The starting design was an antibody Fv directed at the general stress protein CsbD from a Betaproteobacteria bacterium. It sat across a loop of the target and the helices on either side. Nothing was tested at the bench: all structures and binding effects are model predictions.

Target sequence: MEWHRIAGDWQHFKGNALRHWRRLTAEQVDAIAGKRAELASEIQQAYRLSSEQAEKQLTAWQQAQKERQPLK

Starting design, numbered sequentially along each chain: VH: EVQLQQSGAELVKPGSSVKISCKTSGDSFTDLFINWVKQSHGKSLEWIGNIDSIDGYTRYNQKFKGKATLTVDKSSSTAYIQLNSLTSEDSAVYYCARVEILDDYTLSRPMKYWGQGTTLTVSS VL: DIVMTQSPASLSASVGDTVTITCRASEFISNYLTWYQQKQGGSPQLLVYAASNLADAVPSRFSGSGSGTQFSLKINRLQPEDFGTYYCQHTPSGLSAFGGGTKLEIK

In silico complex, binder last:
């Protein structure tokens, strides 16, 4: 999934990010506001990763994201 | 039914250490954080810290850094708080509580399940 | 650290009354506020999460409101079982803080 689609629906995808990176807080993810570079920086800091390691995780997570399903 | 069962009351001397346990039973796959809360007699609740039950990551209230150590044993579904260098100010009821994400929209992680509390008395 | 200031510290009311308890955060916390009820001799029980959502089995006479820094818990048609102490809490996945509590007593 392209990042602009994640950023455009950040209300949904921020929850997915919190469930995946459990060391992040709701306040941190709200402040990110769909900015990919900011999310990468928060992952790097929270998990004490190199920028390359954080980018690998973020790329994998981004590729795993799916469109929000229609309401039932 | 999710239940948190805490170890029994403790009576200890100043300067000693104590370890309180909190065992989870029942289905619990949606809540991964165990919180610890102190309540001194006649006083409000104080948040001590939390621990991720999966990877053991901890966060502490600054007031309790060096006083409290949180650990978890995944194989027994048990969380622990160790309190060191005890003084009479540490006398309180200690609760464990589980945070749960109740829905996708709120991101709130309220403490839905509480243990019965463990009374710690530190007497000279 | 975020400080939660809760008022009043105690409140006397009669069965059937409507009461309101308030909680103020020292900085913006969006709607990451939880209310608990603690009856004498018991553990705290979840009442309201995310400022306004009632927990399961909580009677509809309870309502939470507010966002940002100012929050309220309202109890309509107060019942004998509603007496006890109420706490607000800032509850994201990170650091947390409780208010000082409001003791609700029978008049």
């Amino acid at each position: 999934m392209e990042w602009h689609r994640i950023a455009g629906d950040w209300q949904h995808f921020k929850g997915n990010a919190l469930r995946h990176w459990r060391r992040l807080t709701a306040e941190q993810v709200d402040a990110i506001a769909g900015k990919r570079a900011e999310l990468a920086s928060e992952i790097q800091q929270a998990y004490r990763l190199s920028s390359e390691q954080a980018e690998k995780q973020l790329t994998a997570w981004q590729q795993a994201q799916k469109e929000r399903q229609p309401l039932k | 039914e999710v239940q948190l069962q805490q170890s029994g009351a403790e009576l200890v001397k100043p300067g000693s250490s104590v370890k309180i346990s909190c065992k989870t039973s029942g289905d619990s796959f949606t809540d991964l954080f165990i919180n610890w809360v102190k309540q001194s007699h006649g006083k409000s609740l104080e948040w001590i810290g939390n621990i991720d039950s999966i990877d053991g990551y901890t966060r502490y209230n600054q007031k309790f850094k060096g006083k409290a150590t949180l650990t978890v044993d995944k194989s027994s579904s048990t969380a622990y708080i160790q309190l060191n260098s005890l003084t009479s100010e540490d006398s309180a009821v200690y609760y464990c509580a589980r945070v749960e994400i109740l829905d996708d929209y709120t991101l709130s992680r309220p403490m839905k399940y509480w243990g019965q509390g463990t009374t710690l008395t530190v007497s000279s | 650290d975020i400080v939660m200031t809760q008022s009043p510290a105690s409140l006397s009311a009669s069965v059937g009354d409507t009461v309101t308890i308030t909680c103020r955060a020292s900085e913006f916390i969006s709607n990451y506020l939880t209310w608990y009820q603690q009856k004498q001799g018991g553990s705290p029980q979840l009442l309201v999460y995310a400022a306004s959502n009632l927990a399961d089995a909580v009677p509809s006479r309870f309502s939470g409101s507010g966002s940002g820094t100012q929050f309220s818990l309202k109890i309509n048609r107060l019942q004998p079982e509603d007496f006890g102490t109420y706490y607000c809490q800032h509850t994201p996945s990170g650091l947390s803080a409780f208010g000082g509590g409001t003791k609700l007593e029978i008049k």

Heavy-chain F33 and I54 packed on target R22, which formed a salt bridge with heavy-chain D52. Heavy-chain D55, Y57 and R59 engaged target R23. In CDR-H3, D104 paired with target R19, and L107 lay against target K14 and L18. Light-chain Y32 and H90 covered target A26, E27 and D30.

## Variant 1

Heavy-chain Y57->Q replaced a ring that packed on target R23. The edit was predicted to weaken binding severely, and no reliable pose emerged. Glutamine probably could not replace the broad aromatic face that tyrosine offers an arginine.

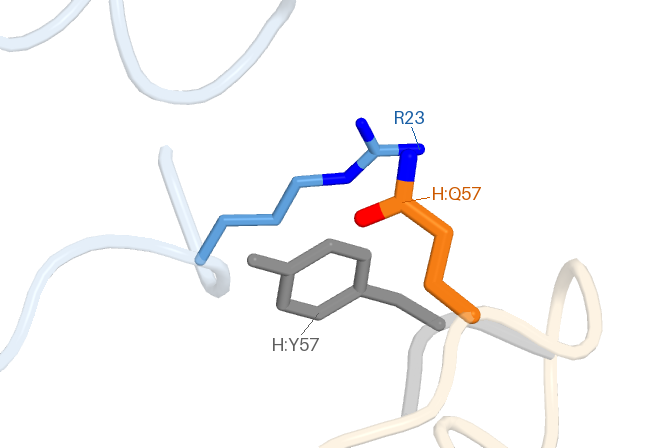
Heavy-chain Y57->Q overlaid on the earlier pose beside target R23, with the old side chain gray, the new one orange and the target blue. In every panel, a dashed line is a polar contact in that particular model; the text counts only contacts that most of the models share.

## Variant 2

In heavy-chain I54->L + R59->H + light-chain S93->Y, the old residues respectively packed on target R22, hydrogen-bonded to the target R23 backbone and grazed target T25. The predicted effect was negative. The complex could not be placed with confidence; a shorter reach at 59 or crowding at 93 may have contributed.

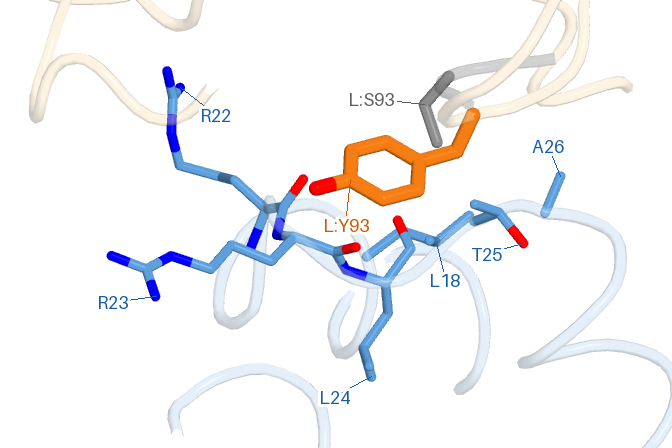
Light-chain S93->Y superimposed on the earlier pose, with target L18 and R22 through A26.

## Variant 3

Heavy-chain D55->T removed the carboxylate paired with target R23. This was expected to reduce affinity sharply. The pose became uncertain, suggesting that a neutral hydroxyl was a poor substitute for the salt bridge.

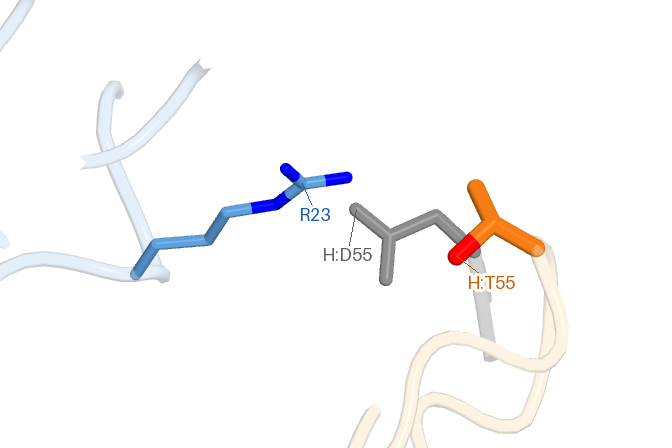
Heavy-chain D55->T overlaid on the earlier pose near target R23.

## Variant 4

The edits were heavy-chain L32->Y + T106->S + light-chain P92->Y. L32 had brushed target R22, T106 had no stable contact, and P92 lightly touched target A26 and E27. The variant came out ahead in the prediction and became the current lead.

In a shifted pose, light-chain Y92 made backbone-to-backbone hydrogen bonds with target A26 and E27, packed on both and on D30, and hydrogen-bonded to D30. Replacing proline frees a backbone NH, while tyrosine adds a ring and a hydroxyl. This plausibly outweighed losses that included the heavy-chain D104 salt bridge to target R19. Neither new heavy-chain residue made steady contact, though indirect contributions remained possible.

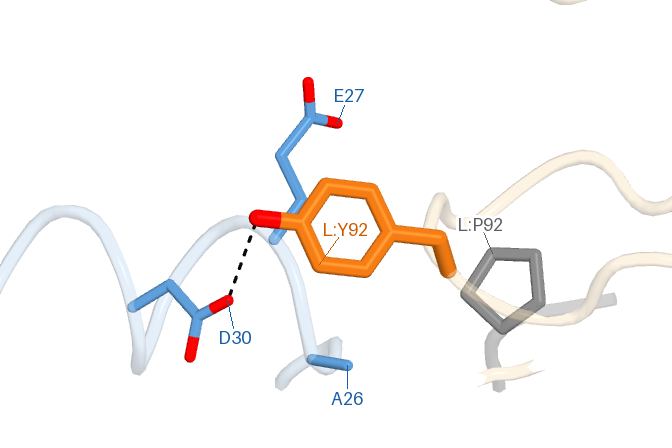
Light-chain P92->Y with target A26, E27 and D30.

## Variant 5

Heavy-chain F33->E + R59->Q + light-chain Y92->H altered residues that contacted target R22, R23 and the A26/E27/D30 patch, respectively. Binding was predicted to diminish greatly, and no dependable pose was found. Disturbing three contact sites at once probably cost more than an added acid near the arginine could repay.

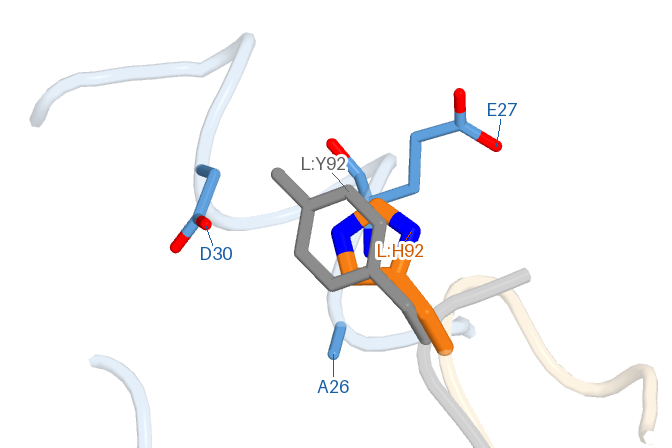
Light-chain Y92->H laid onto the earlier pose, with target A26, E27 and D30.

## Variant 6

Light-chain F28->P changed a residue that only skimmed target D30. Predicted binding was essentially unchanged, and the edit was not kept. Proline made no lasting contact and a few interactions elsewhere lapsed, but the phenylalanine had apparently contributed little.

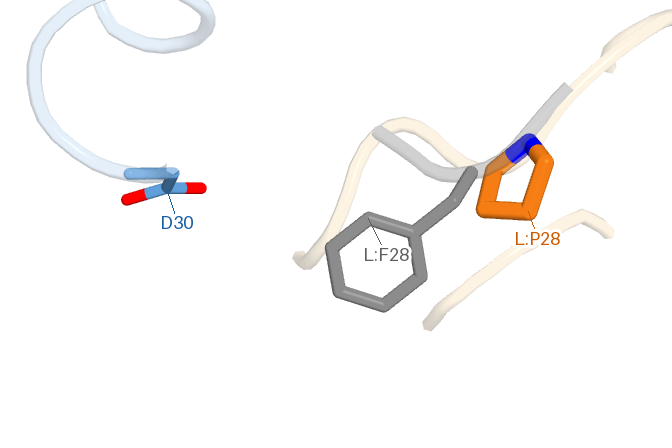
Light-chain F28->P near target D30.

## Variant 7

Heavy-chain D103->K reversed a charge in marginal contact with target R19. The edit was predicted to boost binding and was carried forward. Lysine also only grazed R19, so the contacts did not explain the gain.

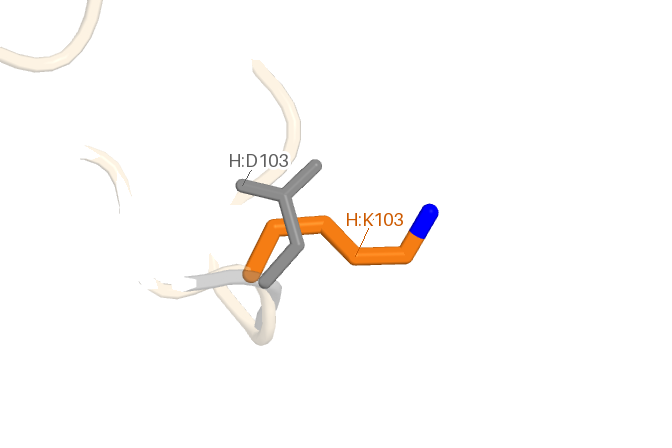
Heavy-chain D103->K, with no target residue close enough to draw.

## Variant 8

In heavy-chain Y57->T + L102->P + light-chain S93->G, Y57 had packed on target R23, while L102 brushed target R19 and S93 brushed target T25 and E27. The predicted effect was strongly negative. The binding geometry was unresolved. Losing the tyrosine ring could suffice, as variant 1 suggested, although proline and glycine may also have disturbed their loops.

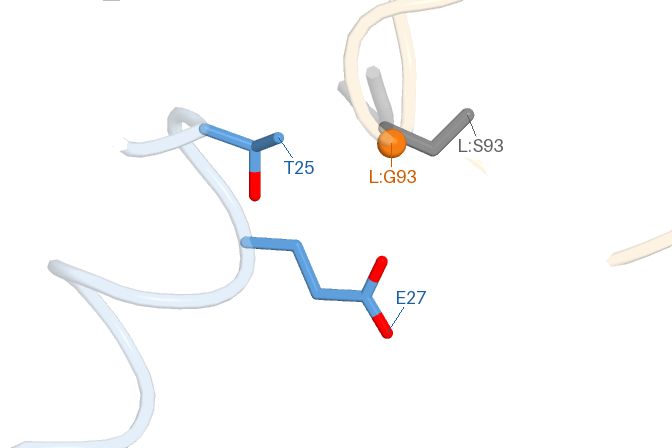
Light-chain S93->G with target T25 and E27.

## Variant 9

Heavy-chain I101->L + light-chain S30->A + G94->W replaced a residue packed on target R22 and two that lightly touched target D30 and T25, respectively. The variant fell far behind in the prediction, with no trustworthy pose. Tryptophan may have been too bulky for the glycine site, but that edit was not tried alone.

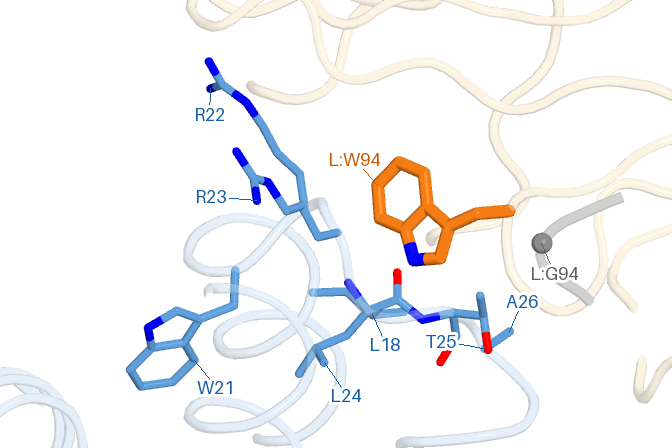
Light-chain G94->W overlaid on the earlier pose, with target L18 and W21 through A26.

## Variant 10

Heavy-chain D31->M + Y57->P + light-chain S30->Q involved, in order, a salt bridge to target R22, packing on target R23 and a slight contact with target D30. Affinity was expected to drop steeply. The model settled on no clear arrangement, plausibly because both arginines lost a partner.

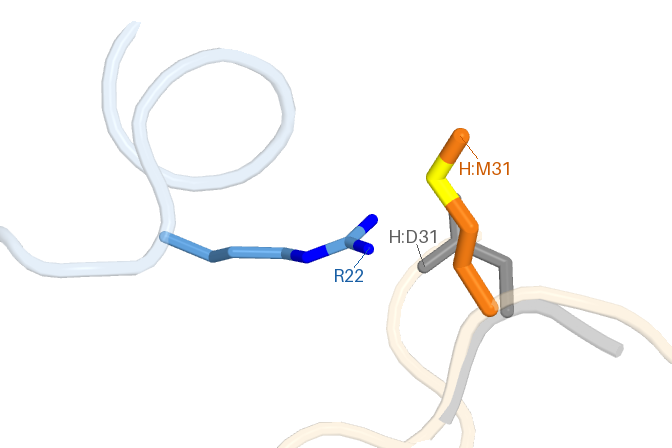
Heavy-chain D31->M superimposed on the earlier pose beside target R22.

## Variant 11

Before heavy-chain F33->I + R109->K + light-chain T91->I, F33 packed on target R22, R109 hydrogen-bonded to the backbone of target L18 and R22, and T91 grazed target A26. The combination was predicted to weaken binding.

I33 and K109 kept only glancing contacts, and I91 had no steady one. Lysine preserved the charge but probably could not span several backbone carbonyls as a guanidinium group can, and isoleucine lacked the flat ring.

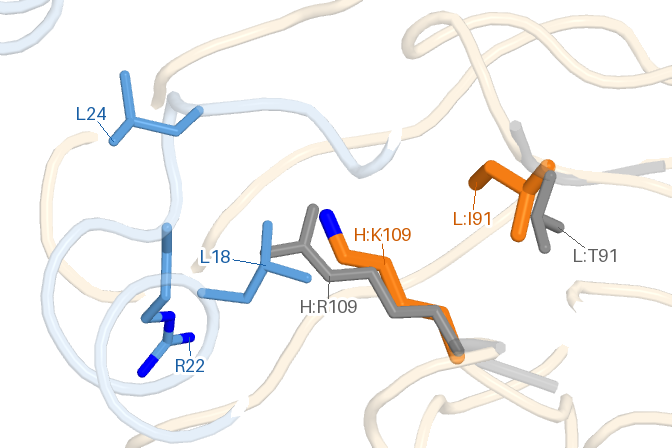
Heavy-chain R109->K and light-chain T91->I, with target L18, R22 and L24.

## Variant 12

Heavy-chain D31->G + D52->S + D104->S removed two salt-bridge partners of target R22 and an aspartate at the edge of target R19. The prediction put this variant far behind. No credible pose remained, most likely because R22 had lost its neutralizing carboxylates.

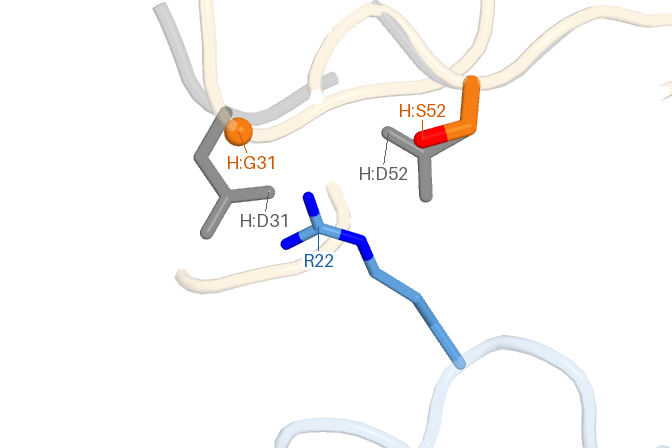
Heavy-chain D52->S and D31->G laid onto the earlier pose around target R22.

## Variant 13

In heavy-chain F33->K + L107->S + light-chain S30->A, F33 had packed on target R22, L107 on target G15 and L18, and S30 had brushed target D30. A large loss of affinity was predicted, and the pose was indeterminate. Lysine may have repelled R22, while serine offered little nonpolar surface to L18.

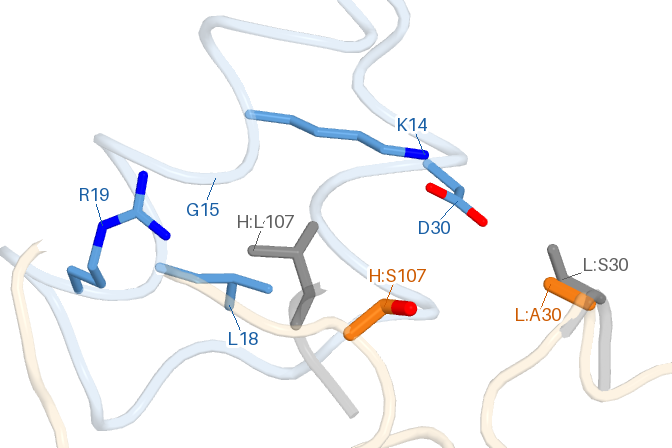
Heavy-chain L107->S and light-chain S30->A overlaid on the earlier pose, with target K14, G15, L18, R19 and D30.

## Variant 14

Heavy-chain I101->L + Y105->K + L107->A reworked CDR-H3, where I101 packed on target R22, Y105 had no steady contact, and L107 packed on target G15 and L18. These edits were expected to enhance affinity, and the variant became the current lead.

L101 and A107 retained the packing, while K105 and its neighbor D104 gained backbone hydrogen bonds to target R19. The smaller alanine may have let the loop settle against the helix, although no edit was isolated. The tolerance of L101 here pointed toward the light-chain edits as the problem in variant 9.

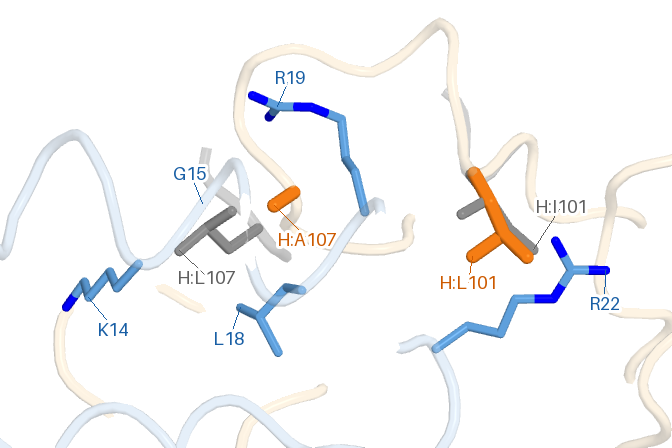
Heavy-chain L107->A and I101->L, with target K14, G15, L18, R19 and R22.

## Variant 15

Of the residues changed in heavy-chain F33->S + I34->L + E100->V, only F33 had a stable contact, on target R22. The predicted effect was negative.

None of the new residues held the target. Heavy-chain L101 moved from target R22 to R19, and other CDR-H3 contacts loosened, although light-chain Y32 gained hydrogen bonds to target K14 and D30. Removing the ring probably left R22 poorly enclosed.

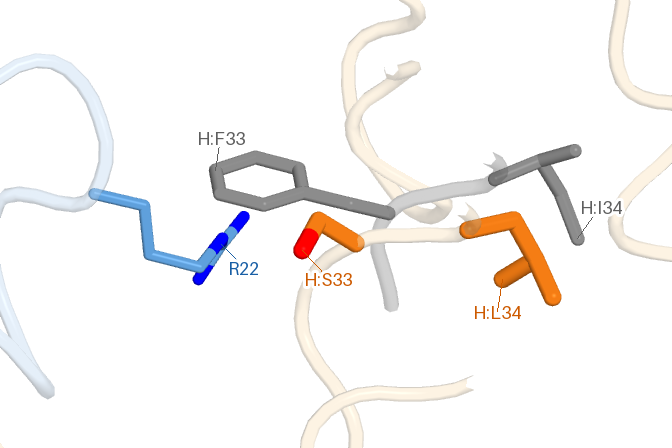
Heavy-chain F33->S and I34->L near target R22.

## Variant 16

Heavy-chain I54->E + A107->L + light-chain Y92->S changed residues that contacted target R22, G15/L18 and A26/E27/D30, respectively. Binding was predicted to weaken substantially.

E54 only skimmed R22 and formed no salt bridge, and S92 made just a hydrogen bond to target E27. L107 still packed, but CDR-H3 lost its hydrogen bonds to target R19 and L18. Reduced packing at 54 and 92 and a displaced loop could all have contributed.

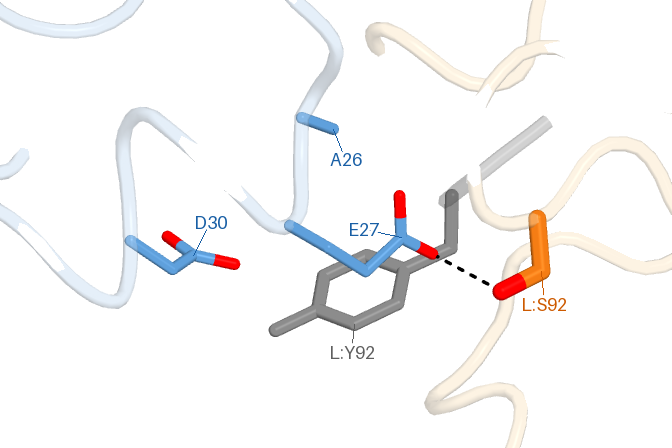
Light-chain Y92->S with target A26, E27 and D30.

## Variant 17

In heavy-chain L102->P + K105->Y + light-chain T91->S, L102 had grazed target R19, K105 had made a backbone hydrogen bond to it, and T91 had brushed target A26. The variant came out far behind in the prediction.

P102 made a backbone hydrogen bond to R19, Y105 packed on target H12, and S91 remained peripheral. Despite further new hydrogen bonds, heavy-chain L101 left target R22 and light-chain Y92 lost its backbone bond to A26. Proline may have reshaped CDR-H3 at the expense of these central contacts.

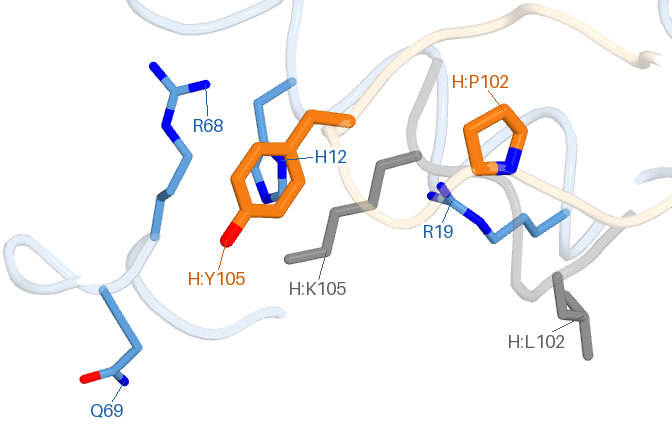
Heavy-chain K105->Y and L102->P, with the old binder laid onto the new pose and target H12, R19, R68 and Q69 drawn.

## Variant 18

Heavy-chain L101->A + D104->T + A107->R replaced residues that respectively packed on target R22, made a backbone hydrogen bond to target R19 and packed on target G15 and L18. This was expected to reduce affinity greatly.

A101 lost contact, T104 only brushed R19, and R107 lay against the like-charged target K14. Heavy-chain K105 and R109 also lost hydrogen bonds. Lost packing and charge repulsion were the likely causes.

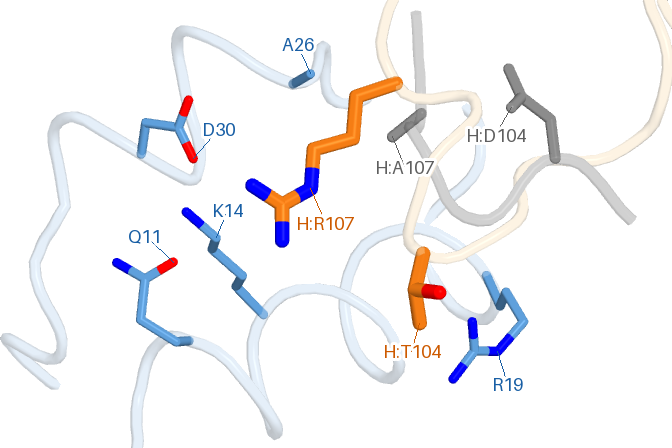
Heavy-chain A107->R and D104->T, with the old binder laid onto the new pose and target Q11, K14, R19, A26 and D30 drawn.

## Final design and target preferences

Variant 14 was best overall, with a confidently modelled interface and much stronger predicted binding than the start. It carried heavy-chain L32->Y + I101->L + D103->K + Y105->K + T106->S + L107->A + light-chain P92->Y.

Final sequence: VH: EVQLQQSGAELVKPGSSVKISCKTSGDSFTDYFINWVKQSHGKSLEWIGNIDSIDGYTRYNQKFKGKATLTVDKSSSTAYIQLNSLTSEDSAVYYCARVELLKDKSASRPMKYWGQGTTLTVSS VL: DIVMTQSPASLSASVGDTVTITCRASEFISNYLTWYQQKQGGSPQLLVYAASNLADAVPSRFSGSGSGTQFSLKINRLQPEDFGTYYCQHTYSGLSAFGGGTKLEIK

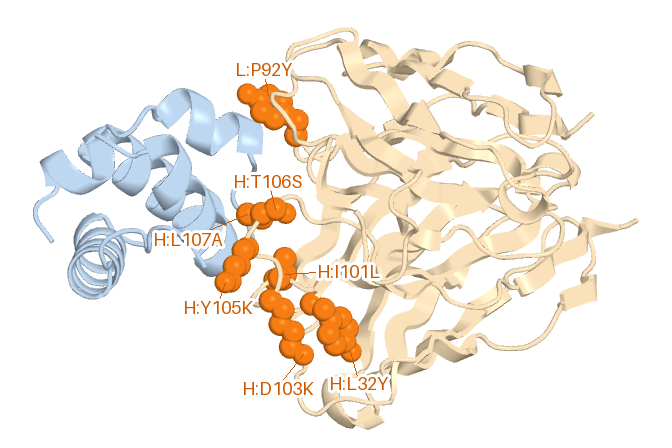
The final complex, with the target pale blue, the binder pale orange and side chains that differ from the start as orange spheres.

The predictions favored surrounding the target's loop arginines with both acids and packing surfaces. Target R22 was served by heavy-chain D31 and D52, the F33 ring, and aliphatic residues at 54 and 101. Target R23 was served by heavy-chain D55 and Y57, the only two residues shown to matter by single substitutions that lowered predicted binding. Heavy-chain R59 and R109 supplied long hydrogen-bond donors to the target backbone.

On the flanking helices, the predictions favored a small nonpolar residue at heavy-chain 107 against target G15 and L18, backbone hydrogen bonds from heavy-chain 104 and 105 to target R19, and tyrosine at light-chain 92 against target A26, E27 and D30. They disfavored removing the acids or rings around the arginines and, on evidence from combined edits only, proline at heavy-chain 102, bulk at light-chain 93 or 94, and positive charge at heavy-chain 33 or 107.